Mutating a Minibinder Against a Ubiquinol-Cytochrome c Chaperone Domain Protein

The target is the ubiquinol-cytochrome c chaperone domain-containing protein from Chelatococcus, and the binder is a 77-residue minibinder. The structures and binding effects described here are all computed predictions; none of them was measured.

Target sequence: MILSFLRRRRPNDVIEDLYQRVARAARQPALFLELGFPDTAEGRFEALVLHVALIVRRLNALSAPAPDAGQDLVDVMFRELDRALRELGTSDLAVPKRMKALAGIFNDRMRRYAAAVDAGDETELRRLLAVRLGEPAERHAALAAYVRASAADLDGLDFDALLQRPDPFPPAVRFVERT

Starting binder sequence: MSYEELHRRSMTRWLRRALARIARRAKRRGMSEEEAIDQVLHILQHDMPGEYAPSDVTAEDAEEIVRRVYRSDEEED

The first mutant carried Tyr3→Phe + Leu6→Tyr + Ser10→Lys + Arg13→Asn, all on the binder's first helix. Together they are predicted to be severely damaging, so the starting design remained the best design so far. In that design, Tyr3 lies against target Val56, Arg57, Met110, Arg111 and Ala114, Leu6 against Gln71, Val74 and Met110, and Ser10 hydrogen-bonds to Gln71 and Asp75. Arg13 forms a salt bridge with Asp75. The mutant had no reliable predicted placement, so its new contacts can't be read. One plausible factor is the loss of Arg13's positive charge opposite Asp75, but the four changes can't be separated.

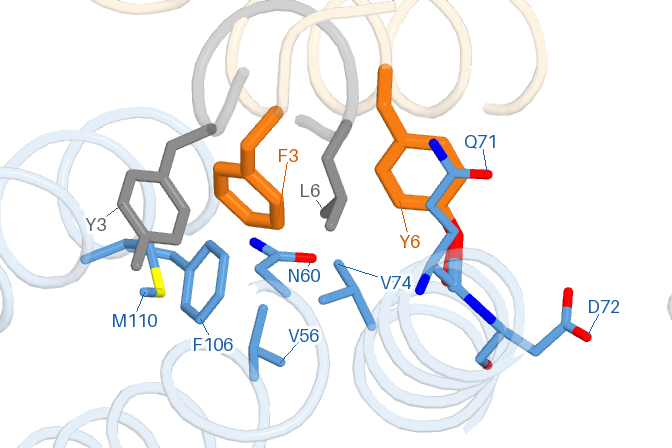
Binder mutations Tyr3→Phe and Leu6→Tyr, old side chains in gray and new ones in orange, with target residues including Val56, Asn60, Gln71, Val74 and Met110 in blue. In every panel, a dashed line is a polar contact in that particular model; the discussion ignores those that don't recur across predictions.

Next came Ile43→Glu, on the second helix. It is predicted to weaken binding, and it was not kept. Ile43 rests against target Pro96. Glu43 lost that contact, and although its backbone gained a hydrogen bond to target Lys100, binder Ile22 also let go of target Asp92. The likely reason is that a charged side chain is a poor replacement for a greasy one beside proline.

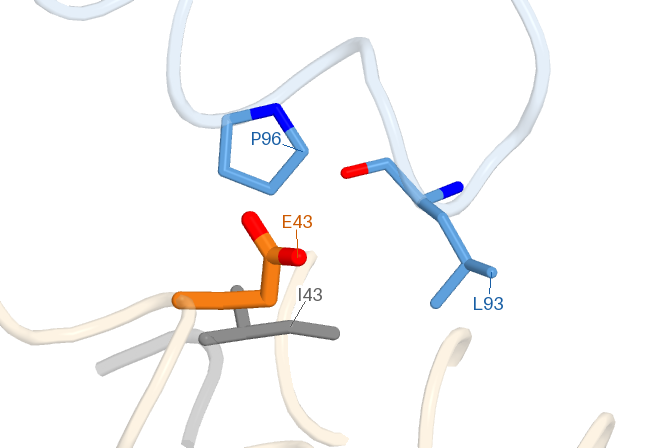
Binder mutation Ile43→Glu, with target Leu93 and Pro96.

The third mutant was Met11→Ile, in the middle of the first helix. It is predicted to be tolerated, with binding about the same, and the best design so far stayed as it was. Met11 touches target Phe78 and Lys100; Ile11 kept Phe78 and exchanged Lys100 for Ala103. Both side chains are nonpolar, which probably explains why the swap mattered so little.

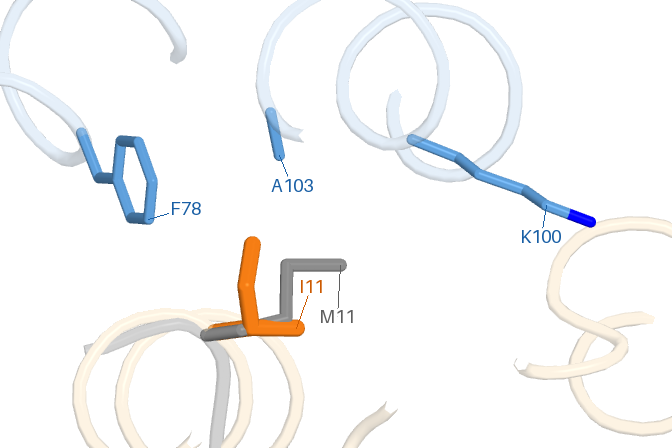
Binder mutation Met11→Ile, with target Phe78, Lys100 and Ala103.

Then Glu4→Thr, near the start of the first helix. Predicted affinity is essentially unchanged, and the mutation was not carried forward. Glu4 makes a salt bridge with target Arg111, whereas Thr4 only grazes Arg111 and Asn107. Elsewhere, binder Tyr52 settled against target Lys100, which may have made up for the lost charge pair.

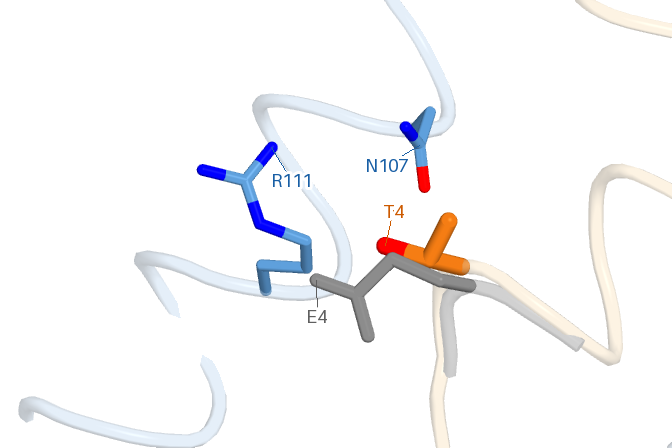
Binder mutation Glu4→Thr, with target Asn107 and Arg111.

Glu51→Asn moved us to the loop after the second helix. This one is also expected to be neutral, and the best design so far was retained. Glu51 had only marginal contact with target Lys100 and Gly104, and Asn51 had none that lasted. Binder Asp47 gained a salt bridge with Lys100, while the backbone of Met1 lost its hydrogen bond to target Asn60. A residue at the fringe of the interface probably has little to lose.

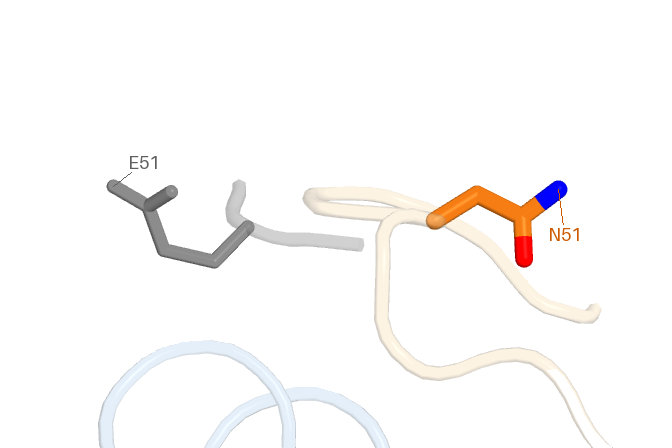
Binder mutation Glu51→Asn, with the old binder laid onto the new pose and no target residue close enough to be drawn.

Now Ser10→Phe, on its own. It is expected to reduce affinity greatly, and it was dropped. Ser10 hydrogen-bonds to target Gln71 and Asp75 and sits against Val74 and Phe78. With Phe10 the complex had no trustworthy pose, so there are no new contacts to compare. A large side chain that cannot hydrogen-bond seems a poor fit where a small polar one sat.

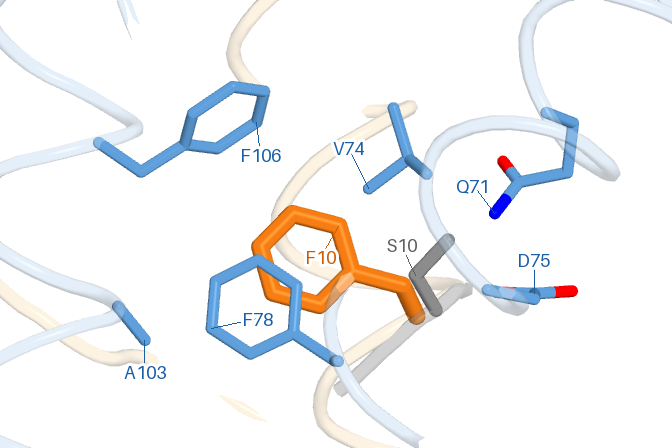
Binder mutation Ser10→Phe, with target residues including Gln71, Val74, Asp75 and Phe78.

At the same position, Ser10→Tyr was tried. Predicted binding is weaker here too, though not by as much as with Phe10, and the best design so far did not change. Tyr10 kept target Val74 and Phe78 and added Phe106, but the hydrogen bonds to Gln71 and Asp75 disappeared. Binder Tyr3 lost Val56, and the backbones of Met1 and Leu6 lost their hydrogen bonds to Asn60 and Gln71. The bulk of the new ring may have disturbed its neighbors.

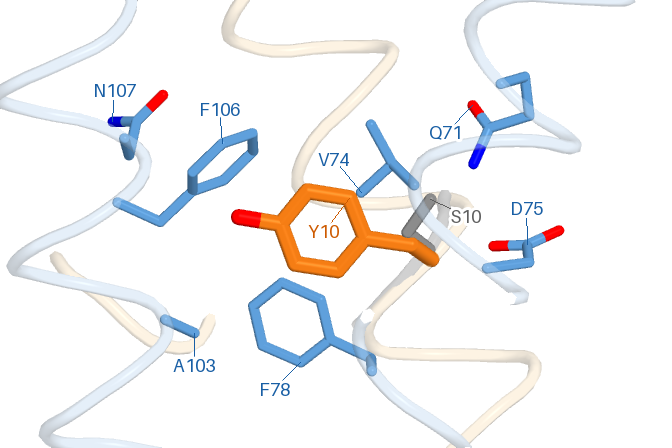
Binder mutation Ser10→Tyr, with target residues including Gln71, Val74, Asp75, Phe78 and Phe106.

Ala53→Gly returned to the loop. It is predicted to be advantageous, and this mutant became the best design so far. Ala53 had touched target Lys100 and Ala103; Gly53 has no steady contact of its own. The gains were on the first helix, where Met11 reached target Ala103, Arg17 reached Arg79 and Arg25 reached Leu93. Glycine's small size may have let the binder settle more closely, though the contacts don't prove it.

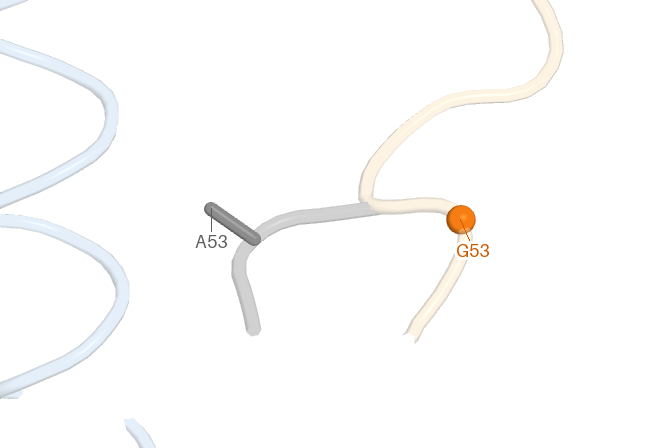
Binder mutation Ala53→Gly, with the old binder laid onto the new pose and no target residue close enough to be drawn.

On that new background came Glu4→Ala + Ser10→His + Arg13→Lys + Met48→Leu. The set is predicted to be strongly damaging and was discarded. Before the change, Glu4 hydrogen-bonded to target Asn107, Ser10 to Gln71 and Asp75, Arg13 paired with Asp75, and Met48 on the second helix covered Pro96 and Lys100. No dependable pose came back. Arg13→Lys keeps the positive charge, so charge loss there is not the explanation, and the contacts don't show which mutation did the harm.

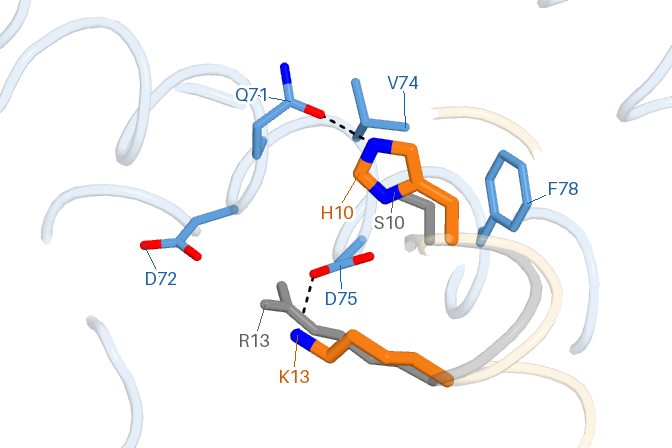
Binder mutations Ser10→His and Arg13→Lys, with target Gln71, Asp72, Val74, Asp75 and Phe78.

Ser10→Glu was a cleaner test, a single mutation. Predicted binding is far weaker, and the Gly53 design stayed in place. Ser10 had hydrogen bonds to target Gln71 and Asp75 and contact with Phe78; the mutant's pose was too uncertain to read. Placing a negative charge near the negative Asp75 probably causes repulsion.

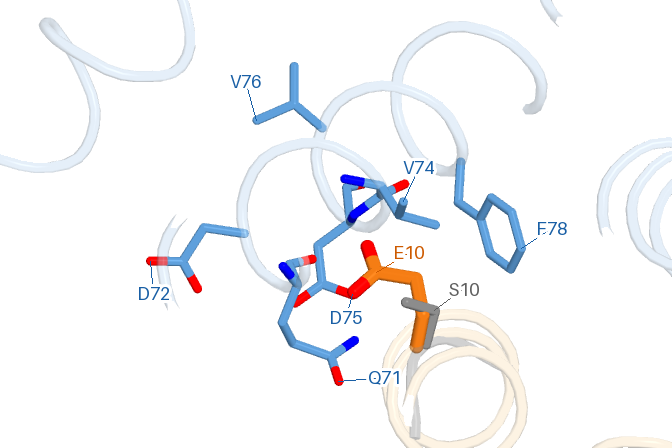
Binder mutation Ser10→Glu, the variant laid onto the earlier design's pose, with target residues including Gln71, Asp72, Asp75 and Phe78.

Next, His7→Phe, on the first helix. It is predicted to strengthen binding by a large margin, and it was carried forward as the best design so far. His7 lay against target Ala103 and Asn107; Phe7 kept both and added Phe78. A nonpolar aromatic ring probably suits the company of Phe78 and Ala103 better than histidine does.

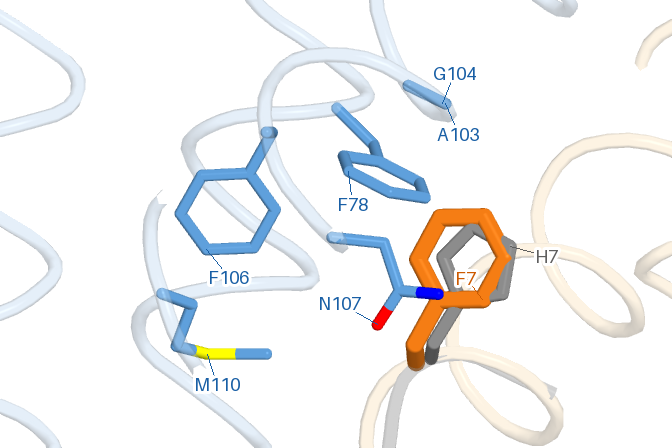
Binder mutation His7→Phe, with target residues including Phe78, Ala103, Phe106, Asn107 and Met110.

With Phe7 in place, the next mutant combined Pro49→Ala + Tyr52→Asp + Pro54→Ser + Glu75→Asp, all in loops. The group is expected to enhance affinity, and it became the best design so far. The backbone of Ala49 gained a hydrogen bond to target Lys100, as did that of Asp47, while Asp52 came to rest against Lys100 and Gly104. Residues 54 and 75 made no steady contact afterwards. Asp52's negative charge near Lys100 is a reasonable part of the story, but the four were never tested apart.

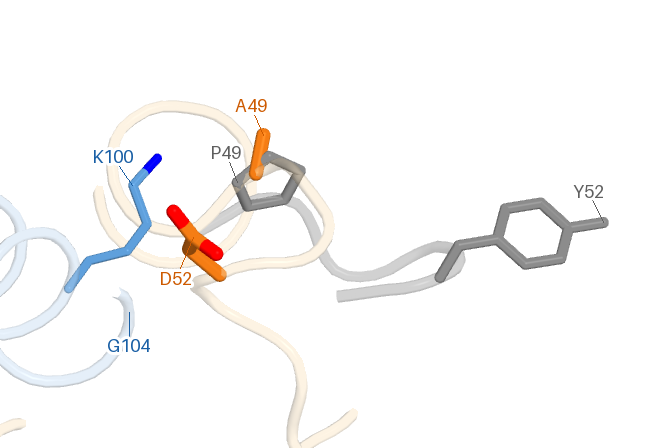
Binder mutations Tyr52→Asp and Pro49→Ala, the old binder laid onto the new pose, with target Lys100 and Gly104.

Then Phe7→Gly + Ser10→Leu + Gly53→Pro + Glu76→Asp. Together they are predicted to be severely damaging, so nothing was kept. Gly7 barely reached target Asn107, giving up Phe78 and Ala103. Leu10 touched Val74 and Phe78 but lost the hydrogen bonds to Gln71 and Asp75. Pro53 gained a backbone hydrogen bond to Lys100, and residue 76 made no steady contact. Losing the aromatic ring at position 7 is a likely contributor, though not an isolated one.

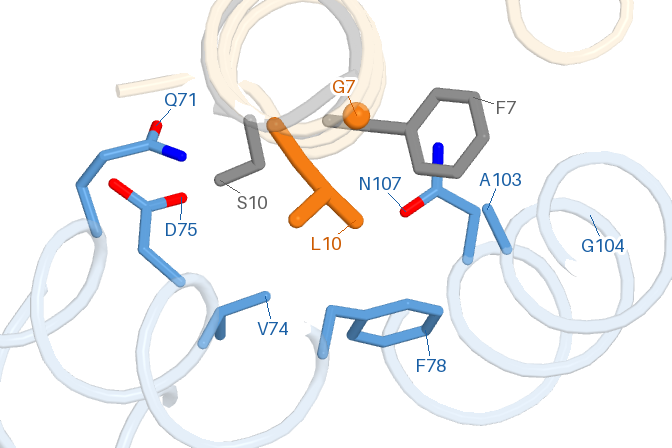
Binder mutations Ser10→Leu and Phe7→Gly, with target residues including Gln71, Asp75, Phe78, Ala103 and Asn107.

Phe7→Trp + Ser10→Asn + Ala49→Lys + Asp52→Glu followed. Predicted affinity falls sharply, and the best design so far held. Trp7's side chain hydrogen-bonded to the backbone of target Ala103 but lost Phe78. Asn10 bonded to the backbone of Gln71 and no longer to Asp75. Lys49 kept its backbone hydrogen bond to Lys100, and Glu52 lost its contacts. Lys49 also puts a positive charge near Lys100, a possible cost, but the contacts alone don't account for so large a drop.

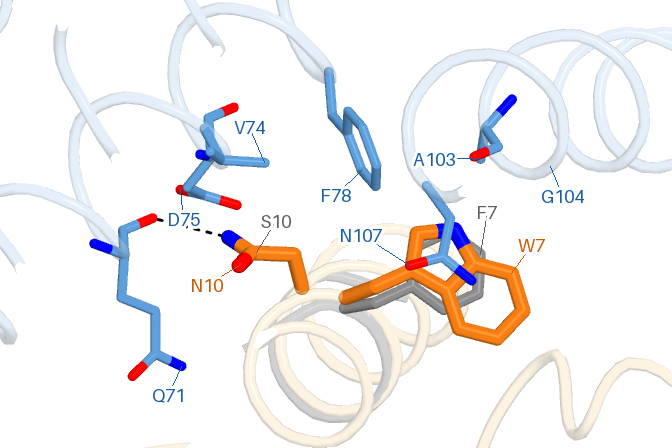
Binder mutations Phe7→Trp and Ser10→Asn, with target residues including Gln71, Asp75, Phe78, Ala103 and Asn107.

The next mutant was Leu6→Phe + Ser10→Ala + Met11→His + Arg13→Ala, all on the first helix. It is predicted to bind much more weakly and was set aside. Phe6 moved to target Val56 and Asn60, leaving Val74 and Met110. Ala10 had no hydrogen bonds, His11 still met Phe78, and Ala13 lost the salt bridge with Asp75. Removing polar and charged partners for Asp75 probably hurt, but the shares are unknown.

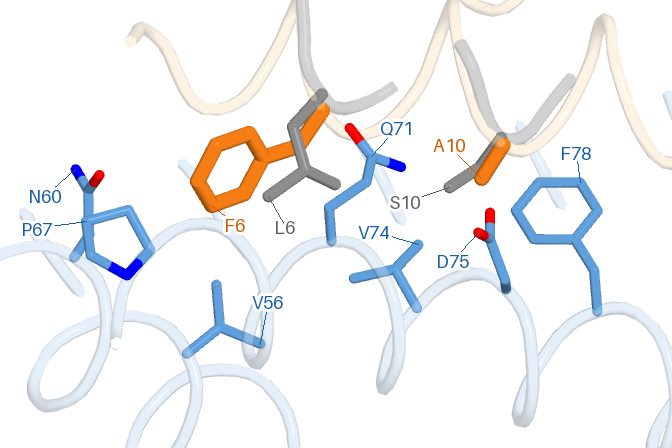
Binder mutations Leu6→Phe and Ser10→Ala, with target residues including Val56, Asn60, Gln71, Val74 and Asp75.

Leu6→Phe was then tested alone. Even by itself it is expected to reduce affinity greatly, and it was rejected. Phe6 kept target Gln71, including the backbone hydrogen bond, but exchanged Val74 and Met110 for Val56 and Gly70. Phe7 shifted off Ala103, and the loop contacts of Asp47 and Asp52 with Lys100 were lost. The larger ring probably fits less well here than leucine.

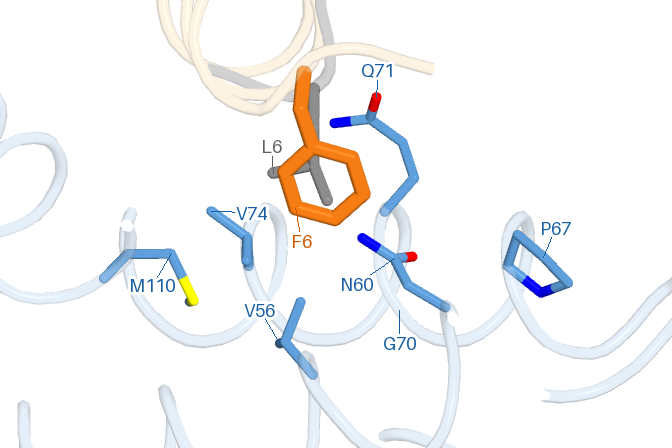
Binder mutation Leu6→Phe, with target residues including Val56, Gly70, Gln71, Val74 and Met110.

Last came Tyr3→Leu + Phe7→Gly + Ser10→Ile + Asp47→Gly. The combination is predicted to be highly damaging and was not adopted. It removed two aromatic rings, Ser10's hydrogen bonds to target Gln71 and Asp75, and Asp47, which had touched Lys97 and bonded through its backbone to Lys100. No reliable pose emerged. Losing both rings is a likely factor, but the mutations can't be ranked.

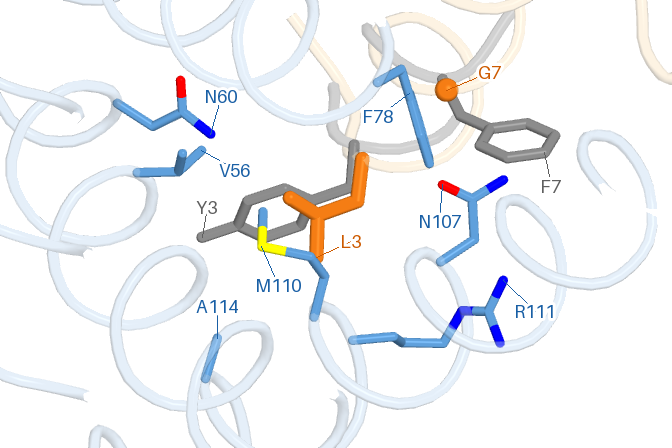
Binder mutations Tyr3→Leu and Phe7→Gly, with target residues including Val56, Phe78, Met110, Arg111 and Ala114.

So the overall best is the mutant that added Ala49, Asp52, Ser54 and Asp75 to Gly53 and Phe7. Its predicted binding is far stronger than that of the starting design.

Final binder sequence: MSYEELFRRSMTRWLRRALARIARRAKRRGMSEEEAIDQVLHILQHDMAGEDGSSDVTAEDAEEIVRRVYRSDEDED

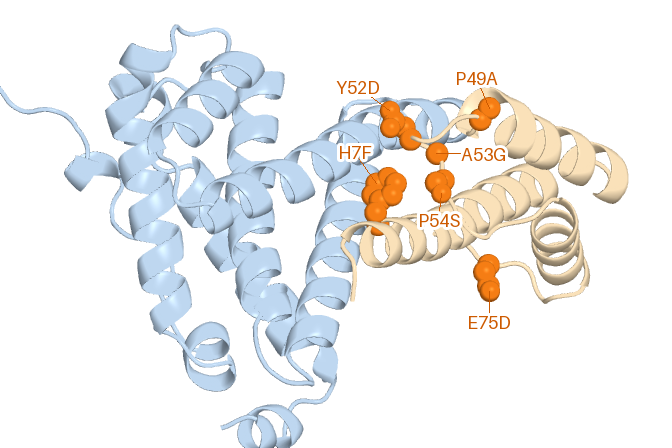
The whole final complex, target in pale blue and binder in pale orange, with the side chains that differ from the start as orange spheres.

What does this target want from a binder? The predictions favor a first helix that carries most of the interface. Position 7 wants a phenylalanine against target Phe78, Ala103 and Asn107; it clearly beat histidine, while glycine and tryptophan appeared only in losing groups. Position 6 favors leucine, since phenylalanine alone was costly. Position 10 favors a small serine that can hydrogen-bond to Gln71 and Asp75: Phe, Tyr and Glu each lost alone, and every other replacement lost in company. Keeping Tyr3 and Arg13 looks prudent, but neither was tested alone.

Position 11 accepts methionine or isoleucine, and position 43 should stay nonpolar beside Pro96. In the loop, glycine at 53 is favored, and an aspartate at 52 near Lys100 may help, though it arrived with other mutations. Positions 4 and 51 leave some freedom, as one substitution at each was neutral. Above all, avoid bulk or negative charge at position 10, and avoid a charged side chain against Pro96.